# Design review: a minibinder against the mRNA interferase RelE/StbE

The starting design is a 73-residue helical minibinder that rests its first two helices against a largely helical face of the mRNA interferase RelE/StbE from Actinomycetes. All structures and outcomes here are model predictions rather than experimental results.

Target sequence: MTYEIIWEPRATNAALRFLKDDPVGLSAVYETVDTLAAEPRPANSIPYGSDDVLRLHIGDYRILYLIDDDVIRILVTHLGRVT

Starting design: DEEEEEELVKIAISLMRRTKSKSFAEFLMHVLLKMLRKALKRGNSRIASIVSEAIDIGADIFRRKFGVDFFEQ

The predicted pose of the binder on its target:
Amino acid sequence: MTYEIIWEPRATNAALRFLKDDPVGLSAVYETVDTLAAEPRPANSIPYGSDDVLRLHIGDYRILYLIDDDVIRILVTHLGRVT
Amino acid sequence: DEEEEEELVKIAISLMRRTKSKSFAEFLMHVLLKMLRKALKRGNSRIASIVSEAIDIGADIFRRKFGVDFFEQ
Repeated sequence: MTYEIIWEPRATNAALRFLKDDPVGLSAVYETVDTLAAEPRPANSIPYGSDDVLRLHIGDYRILYLIDDDVIRILVTHLGRVT
Repeated sequence: DEEEEEELVKIAISLMRRTKSKSFAEFLMHVLLKMLRKALKRGNSRIASIVSEAIDIGADIFRRKFGVDFFEQ
């Protein structure tokens, strides 16, 4: 079963801000987020306030995403970077 | 800031060639399209031409890697 991954505008706008100075790191973010399609709740993803809102660390990046099991969809809602 | 735009185009195409992620490739195409819209709004025909050429290259890479036309999905 494969979840559809949708990046919300707030998250893609953040990705655009990081693209120029960290293209390799950002590529790794997208590659890791892609793996959520087959494994929405990996061991290294931590519930954030509810069972359906999760946080994932990828290098210096933090991803917040929402799982909707009814329509088999993941919404990437926030991308931040620790600096 | 034409130098920064030209650098970003080069980065985007380099990443298009290397990435295995369809979602990342889609993001990169959207970046190029946003740059094109901005260049056209400003009347910067030189940047618009550079970005338009990059979009054609990116679309070809996308089709070769993922088996679908970016603009038809």

Binder helix 2 supplies most of the contact. Its Phe27 sits among target Ala15, Leu16, Leu19, Leu26 and Tyr30, while its Phe24 lies against target Leu26, Ser27 and Tyr30. Binder Leu28, Val31 and Lys34 extend the interface over the patch formed by target Leu16 and Leu19.

From binder helix 1, Leu8 meets target Leu19, and binder Ile11 and Leu15 cover target Pro23. Binder Glu4 forms a salt bridge with target Lys20, and binder Ser21 and Ser23 hydrogen-bond to target Asp34. Below, residues belong to the binder unless marked as the target's.

## Leu8→Phe

Leu8→Phe brings a predicted loss in complex formation. The ring touches target Leu19 just as leucine does, and Ser21 gains a contact with target Glu31, so the contacts do not explain the loss. The rigid aromatic may simply fit less comfortably. Leu8 stays.

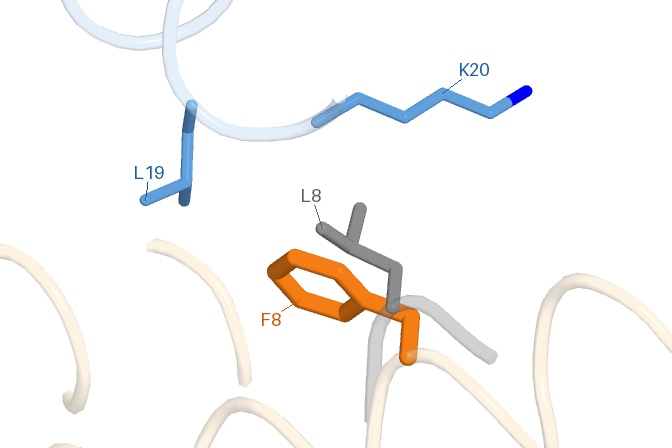
Leu8→Phe beside target Leu19 and Lys20, with the old side chain in gray, the new one in orange and target residues in blue. These views use one predicted model apiece and draw its polar contacts as dashes; some don't hold up in repeat predictions, and the text doesn't count them.

## Glu4→Leu, Phe24→Tyr and Phe27→Leu

The candidate carrying Glu4→Leu, Phe24→Tyr and Phe27→Leu is predicted to bind far less well than the starting design. It cannot be placed reliably on the target. Leucine cannot keep the salt bridge to target Lys20, and both central rings change as well, so no single cause can be assigned.

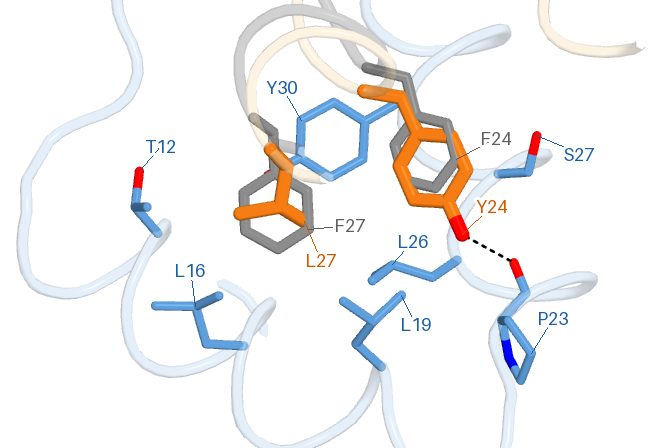
Phe27→Leu and Phe24→Tyr among target Leu16, Leu19, Leu26, Ser27 and Tyr30.

## Leu8→Tyr, Phe27→Ile and Leu28→Val

With Leu8→Tyr, Phe27→Ile and Leu28→Val, the modelled hold on the target is far weaker, and the binding position is uncertain. All three original residues touch target Leu19. Isoleucine and valine are smaller than the residues they replace and branch near the backbone, which could leave this patch poorly filled. The starting design stands.

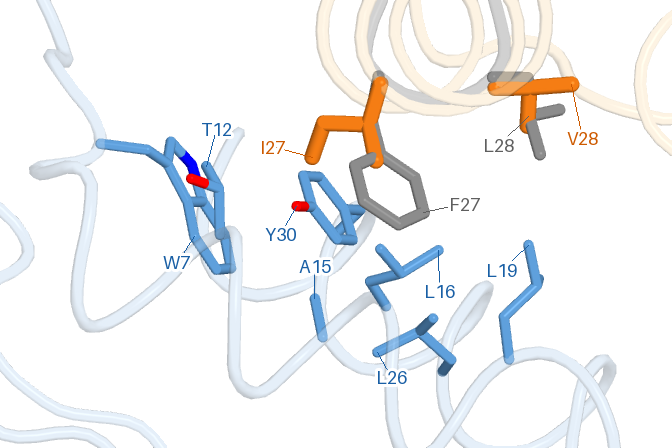
Phe27→Ile and Leu28→Val, overlaid on the earlier design's pose, near target Ala15, Leu16, Leu19, Leu26 and Tyr30.

## Asp1→Asn, Met16→Leu and Ser23→Asn

The computed consequence of Asp1→Asn, Met16→Leu and Ser23→Asn is a gain in binding. Asn23 keeps the hydrogen bond to target Asp34, and its longer side chain also reaches target Tyr30. Positions 1 and 16 have no lasting target contact before or after, which makes Asn23 a plausible but unproven source of the gain. All three replacements carry forward.

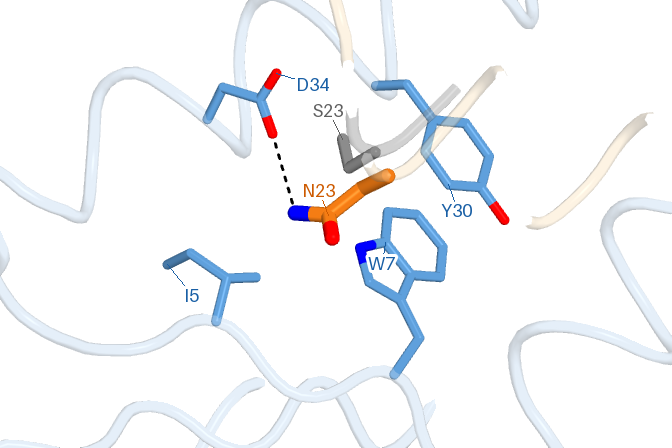
Ser23→Asn with target Ile5, Trp7, Tyr30 and Asp34.

## Phe24→Trp

The binder carrying Phe24→Trp underperforms the best design so far in predicted binding. Tryptophan keeps phenylalanine's partners, adds target Leu19 and hydrogen-bonds to target Ser27, but Leu15 comes away from target Pro23. The larger ring may win its contacts at the expense of helix 1's fit. Phe24 stays.

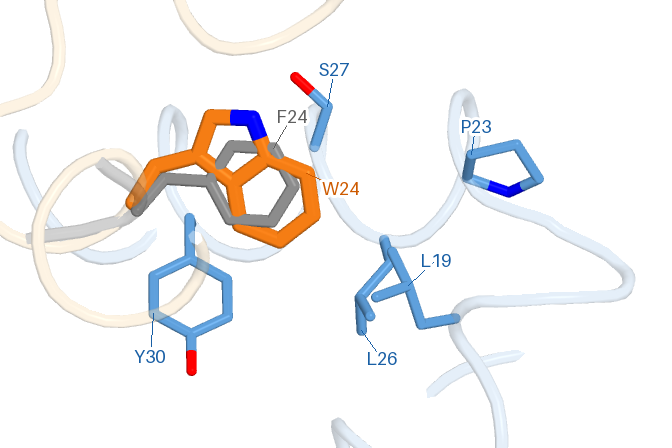
Phe24→Trp with target Leu19, Pro23, Leu26, Ser27 and Tyr30.

## Ile11→Val, Phe27→Ile and Lys34→Leu

In the candidate with Ile11→Val, Phe27→Ile and Lys34→Leu, the expected hold is far weaker, and no dependable arrangement of the complex emerges. The replacements alter residues facing target Pro23, the central hydrophobic patch and target Leu16. A large loss again accompanies an aliphatic residue at position 27, suggesting that the ring matters, though it is not changed alone.

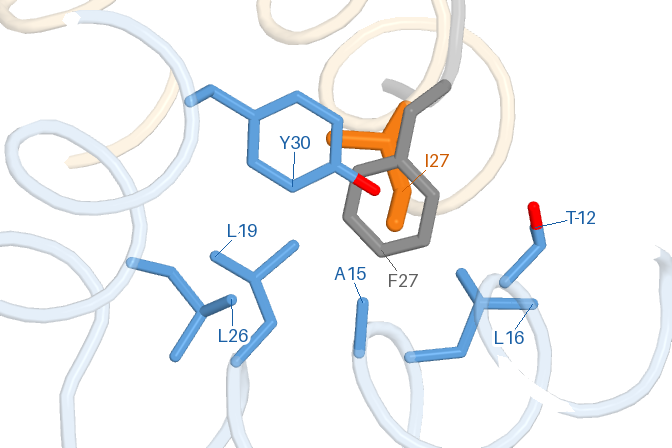
Phe27→Ile among target Thr12, Ala15, Leu16, Leu19, Leu26 and Tyr30.

## Ala59→Lys

Ala59→Lys yields a predicted gain in complex formation and carries forward. Neither side chain at this helix 3 position holds a target contact, although Glu7 now forms a salt bridge with target Lys20. The benefit seems indirect, perhaps through the binder's fold or charge distribution.

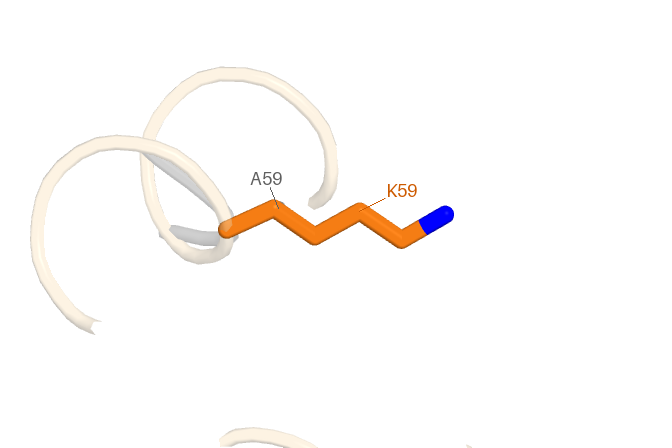
Ala59→Lys, with no target residue near enough to draw.

## Glu7→Arg and Ile11→Thr

The candidate carrying Glu7→Arg and Ile11→Thr roughly matches the best design so far in modelled binding. Target Lys20 loses its salt bridges to both Glu7 and Glu4. Ile11 touches target Lys20 and Pro23 at this stage, and the smaller threonine keeps only the proline. The contacts with that lysine therefore appear dispensable. Neither replacement is kept.

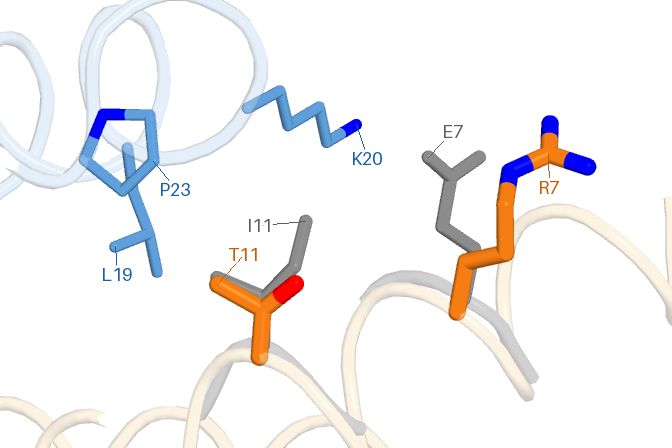
Ile11→Thr and Glu7→Arg near target Leu19, Lys20 and Pro23.

## Phe24→Lys and Lys34→Asn

With Phe24→Lys and Lys34→Asn, the predicted hold is far weaker, and the binder's placement is unresolved. Lysine puts a charge where a ring covers target Leu26, Ser27 and Tyr30, and burying it would probably be costly. The shorter asparagine may also fail to reach target Leu16.

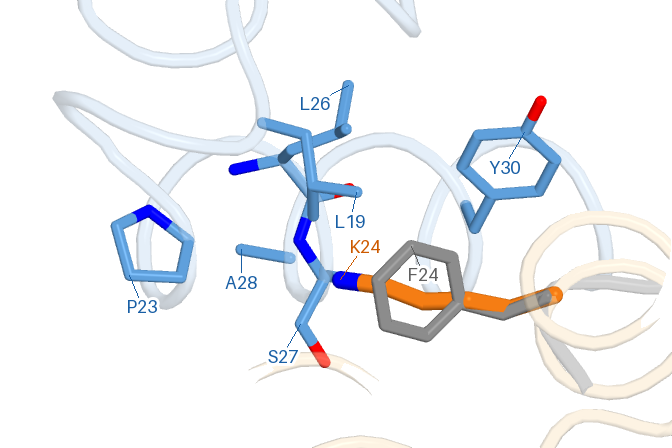
Phe24→Lys, overlaid on the earlier design's pose, near target Pro23, Leu26, Ser27 and Tyr30.

## Asn23→Arg, Lys34→Leu and Lys59→Glu

Asn23→Arg, Lys34→Leu and Lys59→Glu together produce a large computed loss in binding. Arg23 still lies against target Tyr30 but trades the hydrogen bond with target Asp34 for one with the backbone of target Ile5. Leu34 only grazes target Leu16. Glu59 remains off the interface, yet reverses the charge of a lysine that helped earlier. Any of these could contribute.

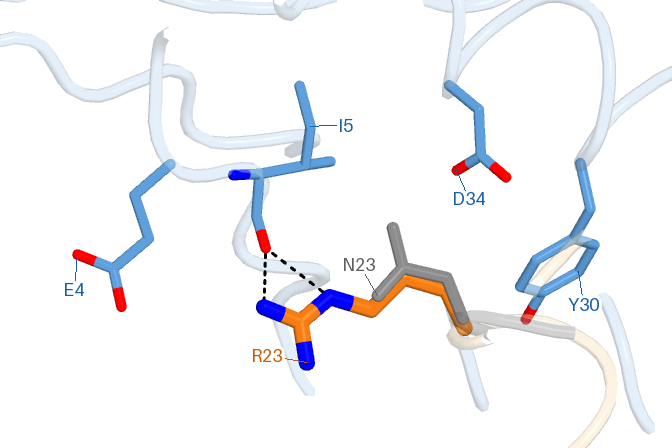
Asn23→Arg with target Glu4, Ile5, Tyr30 and Asp34.

## Asn23→Ile and Phe24→Tyr

The binder carrying Asn23→Ile and Phe24→Tyr falls far short of the best design so far in predicted binding. Ile23 touches target Ile5 and Tyr30, but its side chain cannot hydrogen-bond to target Asp34. Tyr24 keeps the ring's contacts and adds a hydrogen bond to the backbone of target Pro23, while Glu7 and Ile11 leave target Lys20. The cost may lie in the lost polar partner at position 23 or in accommodating the new hydroxyl.

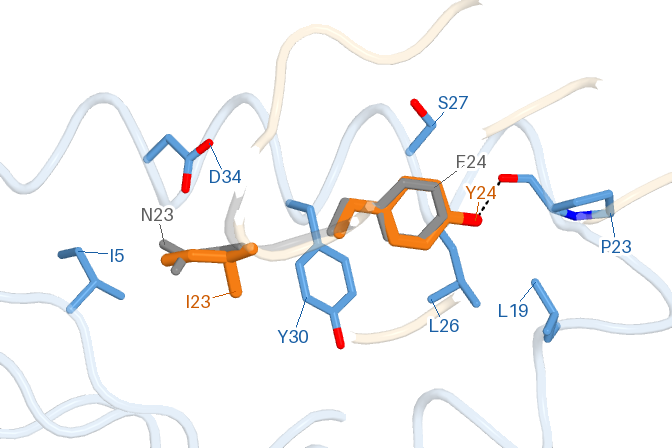
Phe24→Tyr and Asn23→Ile with target Ile5, Pro23, Leu26, Ser27, Tyr30 and Asp34.

## Ala12→Ile and Leu33→Ala

In the candidate with Ala12→Ile and Leu33→Ala, the modelled hold is stronger. Ile12 reaches from helix 1 to target Leu19, where alanine makes no consistent contact, and position 33 in helix 2 stays off the interface. Fuller burial of target Leu19 plausibly outweighs the loss of the Glu7 and Ile11 contacts with target Lys20, though Ala33 may contribute too. Both replacements carry forward.

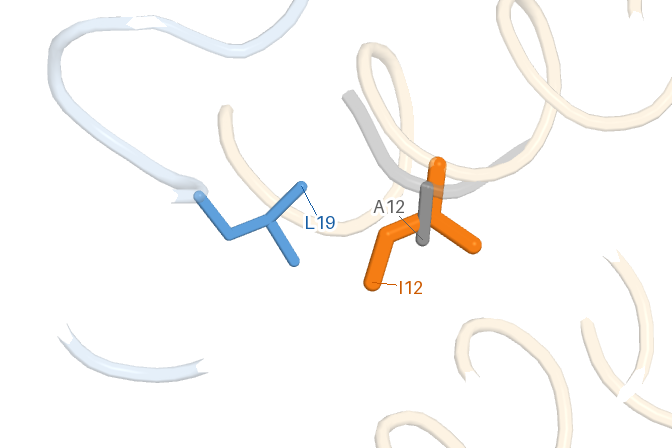
Ala12→Ile beside target Leu19.

## Phe24→Met and Phe27→Tyr

The predicted consequence of Phe24→Met and Phe27→Tyr is a large loss in complex formation. Methionine keeps the partners of Phe24. Tyr27 gives up target Leu19 and Leu26, picks up target Thr12 and hydrogen-bonds to the backbone of target Leu16. Val31 also loses target Leu19, and Lys34 loses target Leu16. Satisfying the hydroxyl may draw the ring out of its hydrophobic seat.

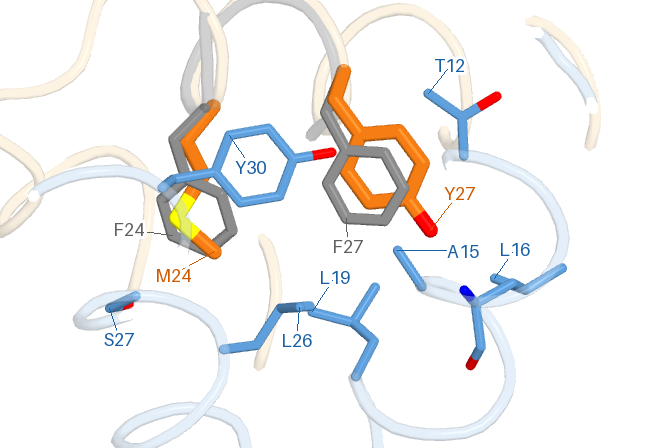
Phe27→Tyr and Phe24→Met among target Thr12, Leu16, Leu19, Leu26, Ser27 and Tyr30.

## Ile11→Lys and Phe24→Leu

The candidate carrying Ile11→Lys and Phe24→Leu is expected to bind less well than the best design so far. Lys11 leaves target Pro23 for a hydrogen bond to the backbone of target Lys20, and the Glu4 salt bridge disappears. Leu24 no longer reaches target Leu26, and the unchanged Phe27 loses target Leu19 and Leu26. The pair appears to loosen the center of the interface.

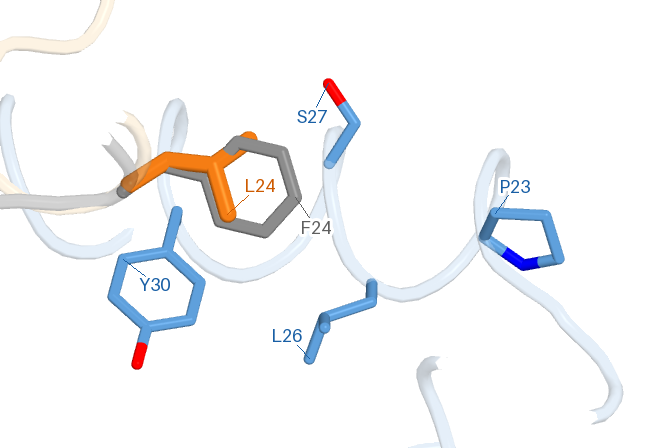
Phe24→Leu with target Pro23, Leu26, Ser27 and Tyr30.

## Leu15→Ile and Phe27→Tyr

With Leu15→Ile and Phe27→Tyr, the computed hold is far weaker. Ile15 still meets target Pro23, whereas Tyr27 again bonds to the backbone of target Leu16 and leaves target Leu19 and Leu26. The same Val31 and Lys34 contacts vanish, and Asn23 loses target Tyr30. Seeing this shift with two different companion replacements points toward the tyrosine as the likely cause.

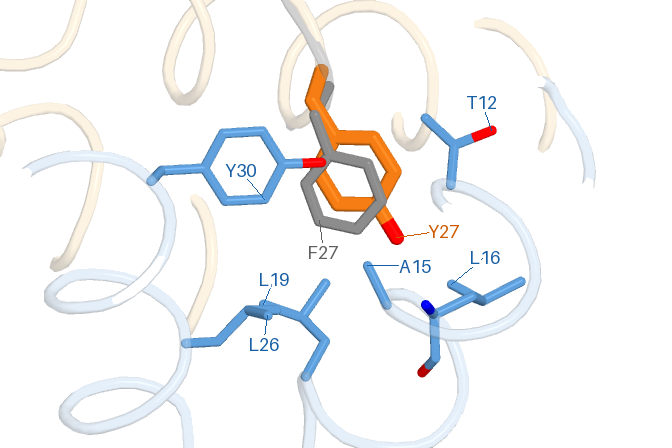
Phe27→Tyr among target Thr12, Ala15, Leu16, Leu19, Leu26 and Tyr30.

## Lys34→Leu and Ser45→Arg

Lys34→Leu and Ser45→Arg make little difference to predicted binding and are not kept. Leucine only brushes target Leu16, where lysine rests against it, and position 45 in helix 3 stays clear of the interface. Unless Arg45 compensates, Lys34 contributes little, which suggests that the earlier losses involving Leu34 stem mainly from the accompanying replacements.

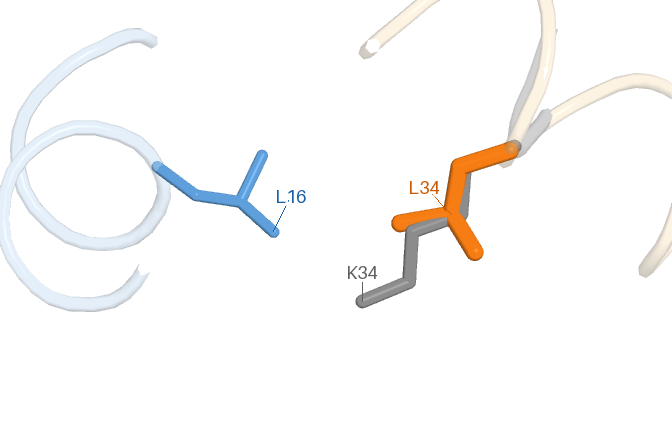
Lys34→Leu beside target Leu16.

## The final design

The best design overall is the Ala12→Ile and Leu33→Ala candidate, which also inherits Asp1→Asn, Met16→Leu, Ser23→Asn and Ala59→Lys. It is predicted to bind far better than the starting design, with a confidently modelled interface.

Final sequence: NEEEEEELVKIIISLLRRTKSKNFAEFLMHVLAKMLRKALKRGNSRIASIVSEAIDIGKDIFRRKFGVDFFEQ

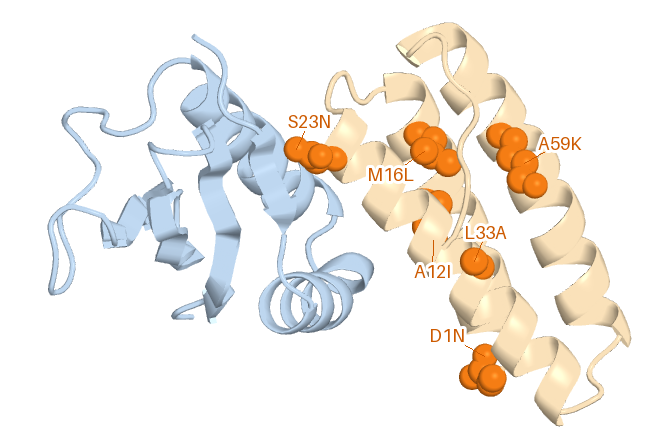
The whole final complex, with the target in pale blue, the binder in pale orange and side chains that differ from the start as orange spheres.

## What this target wants from a binder

The predictions favor phenylalanines at binder positions 24 and 27, together covering the hydrophobic surface around target Leu16, Leu19, Leu26 and Tyr30. Around them they favor aliphatic side chains: Leu8, Ile12, Leu28 and Val31 on target Leu19, and Ile11 and Leu15 on target Pro23. Target Asp34 is best served by compact hydrogen-bond donors, Ser21 and Asn23. Lys59 is worth retaining despite lying off the interface, while position 34 and the salt bridges to target Lys20 look more negotiable.

The predictions disfavor aromatics at position 8, arginine or isoleucine at 23, and every tested substitute for either central phenylalanine, although most of these come with other replacements. Above all, they favor keeping the hydrophobic center closely fitted over adding bulk, charge or new hydrogen bonds within it.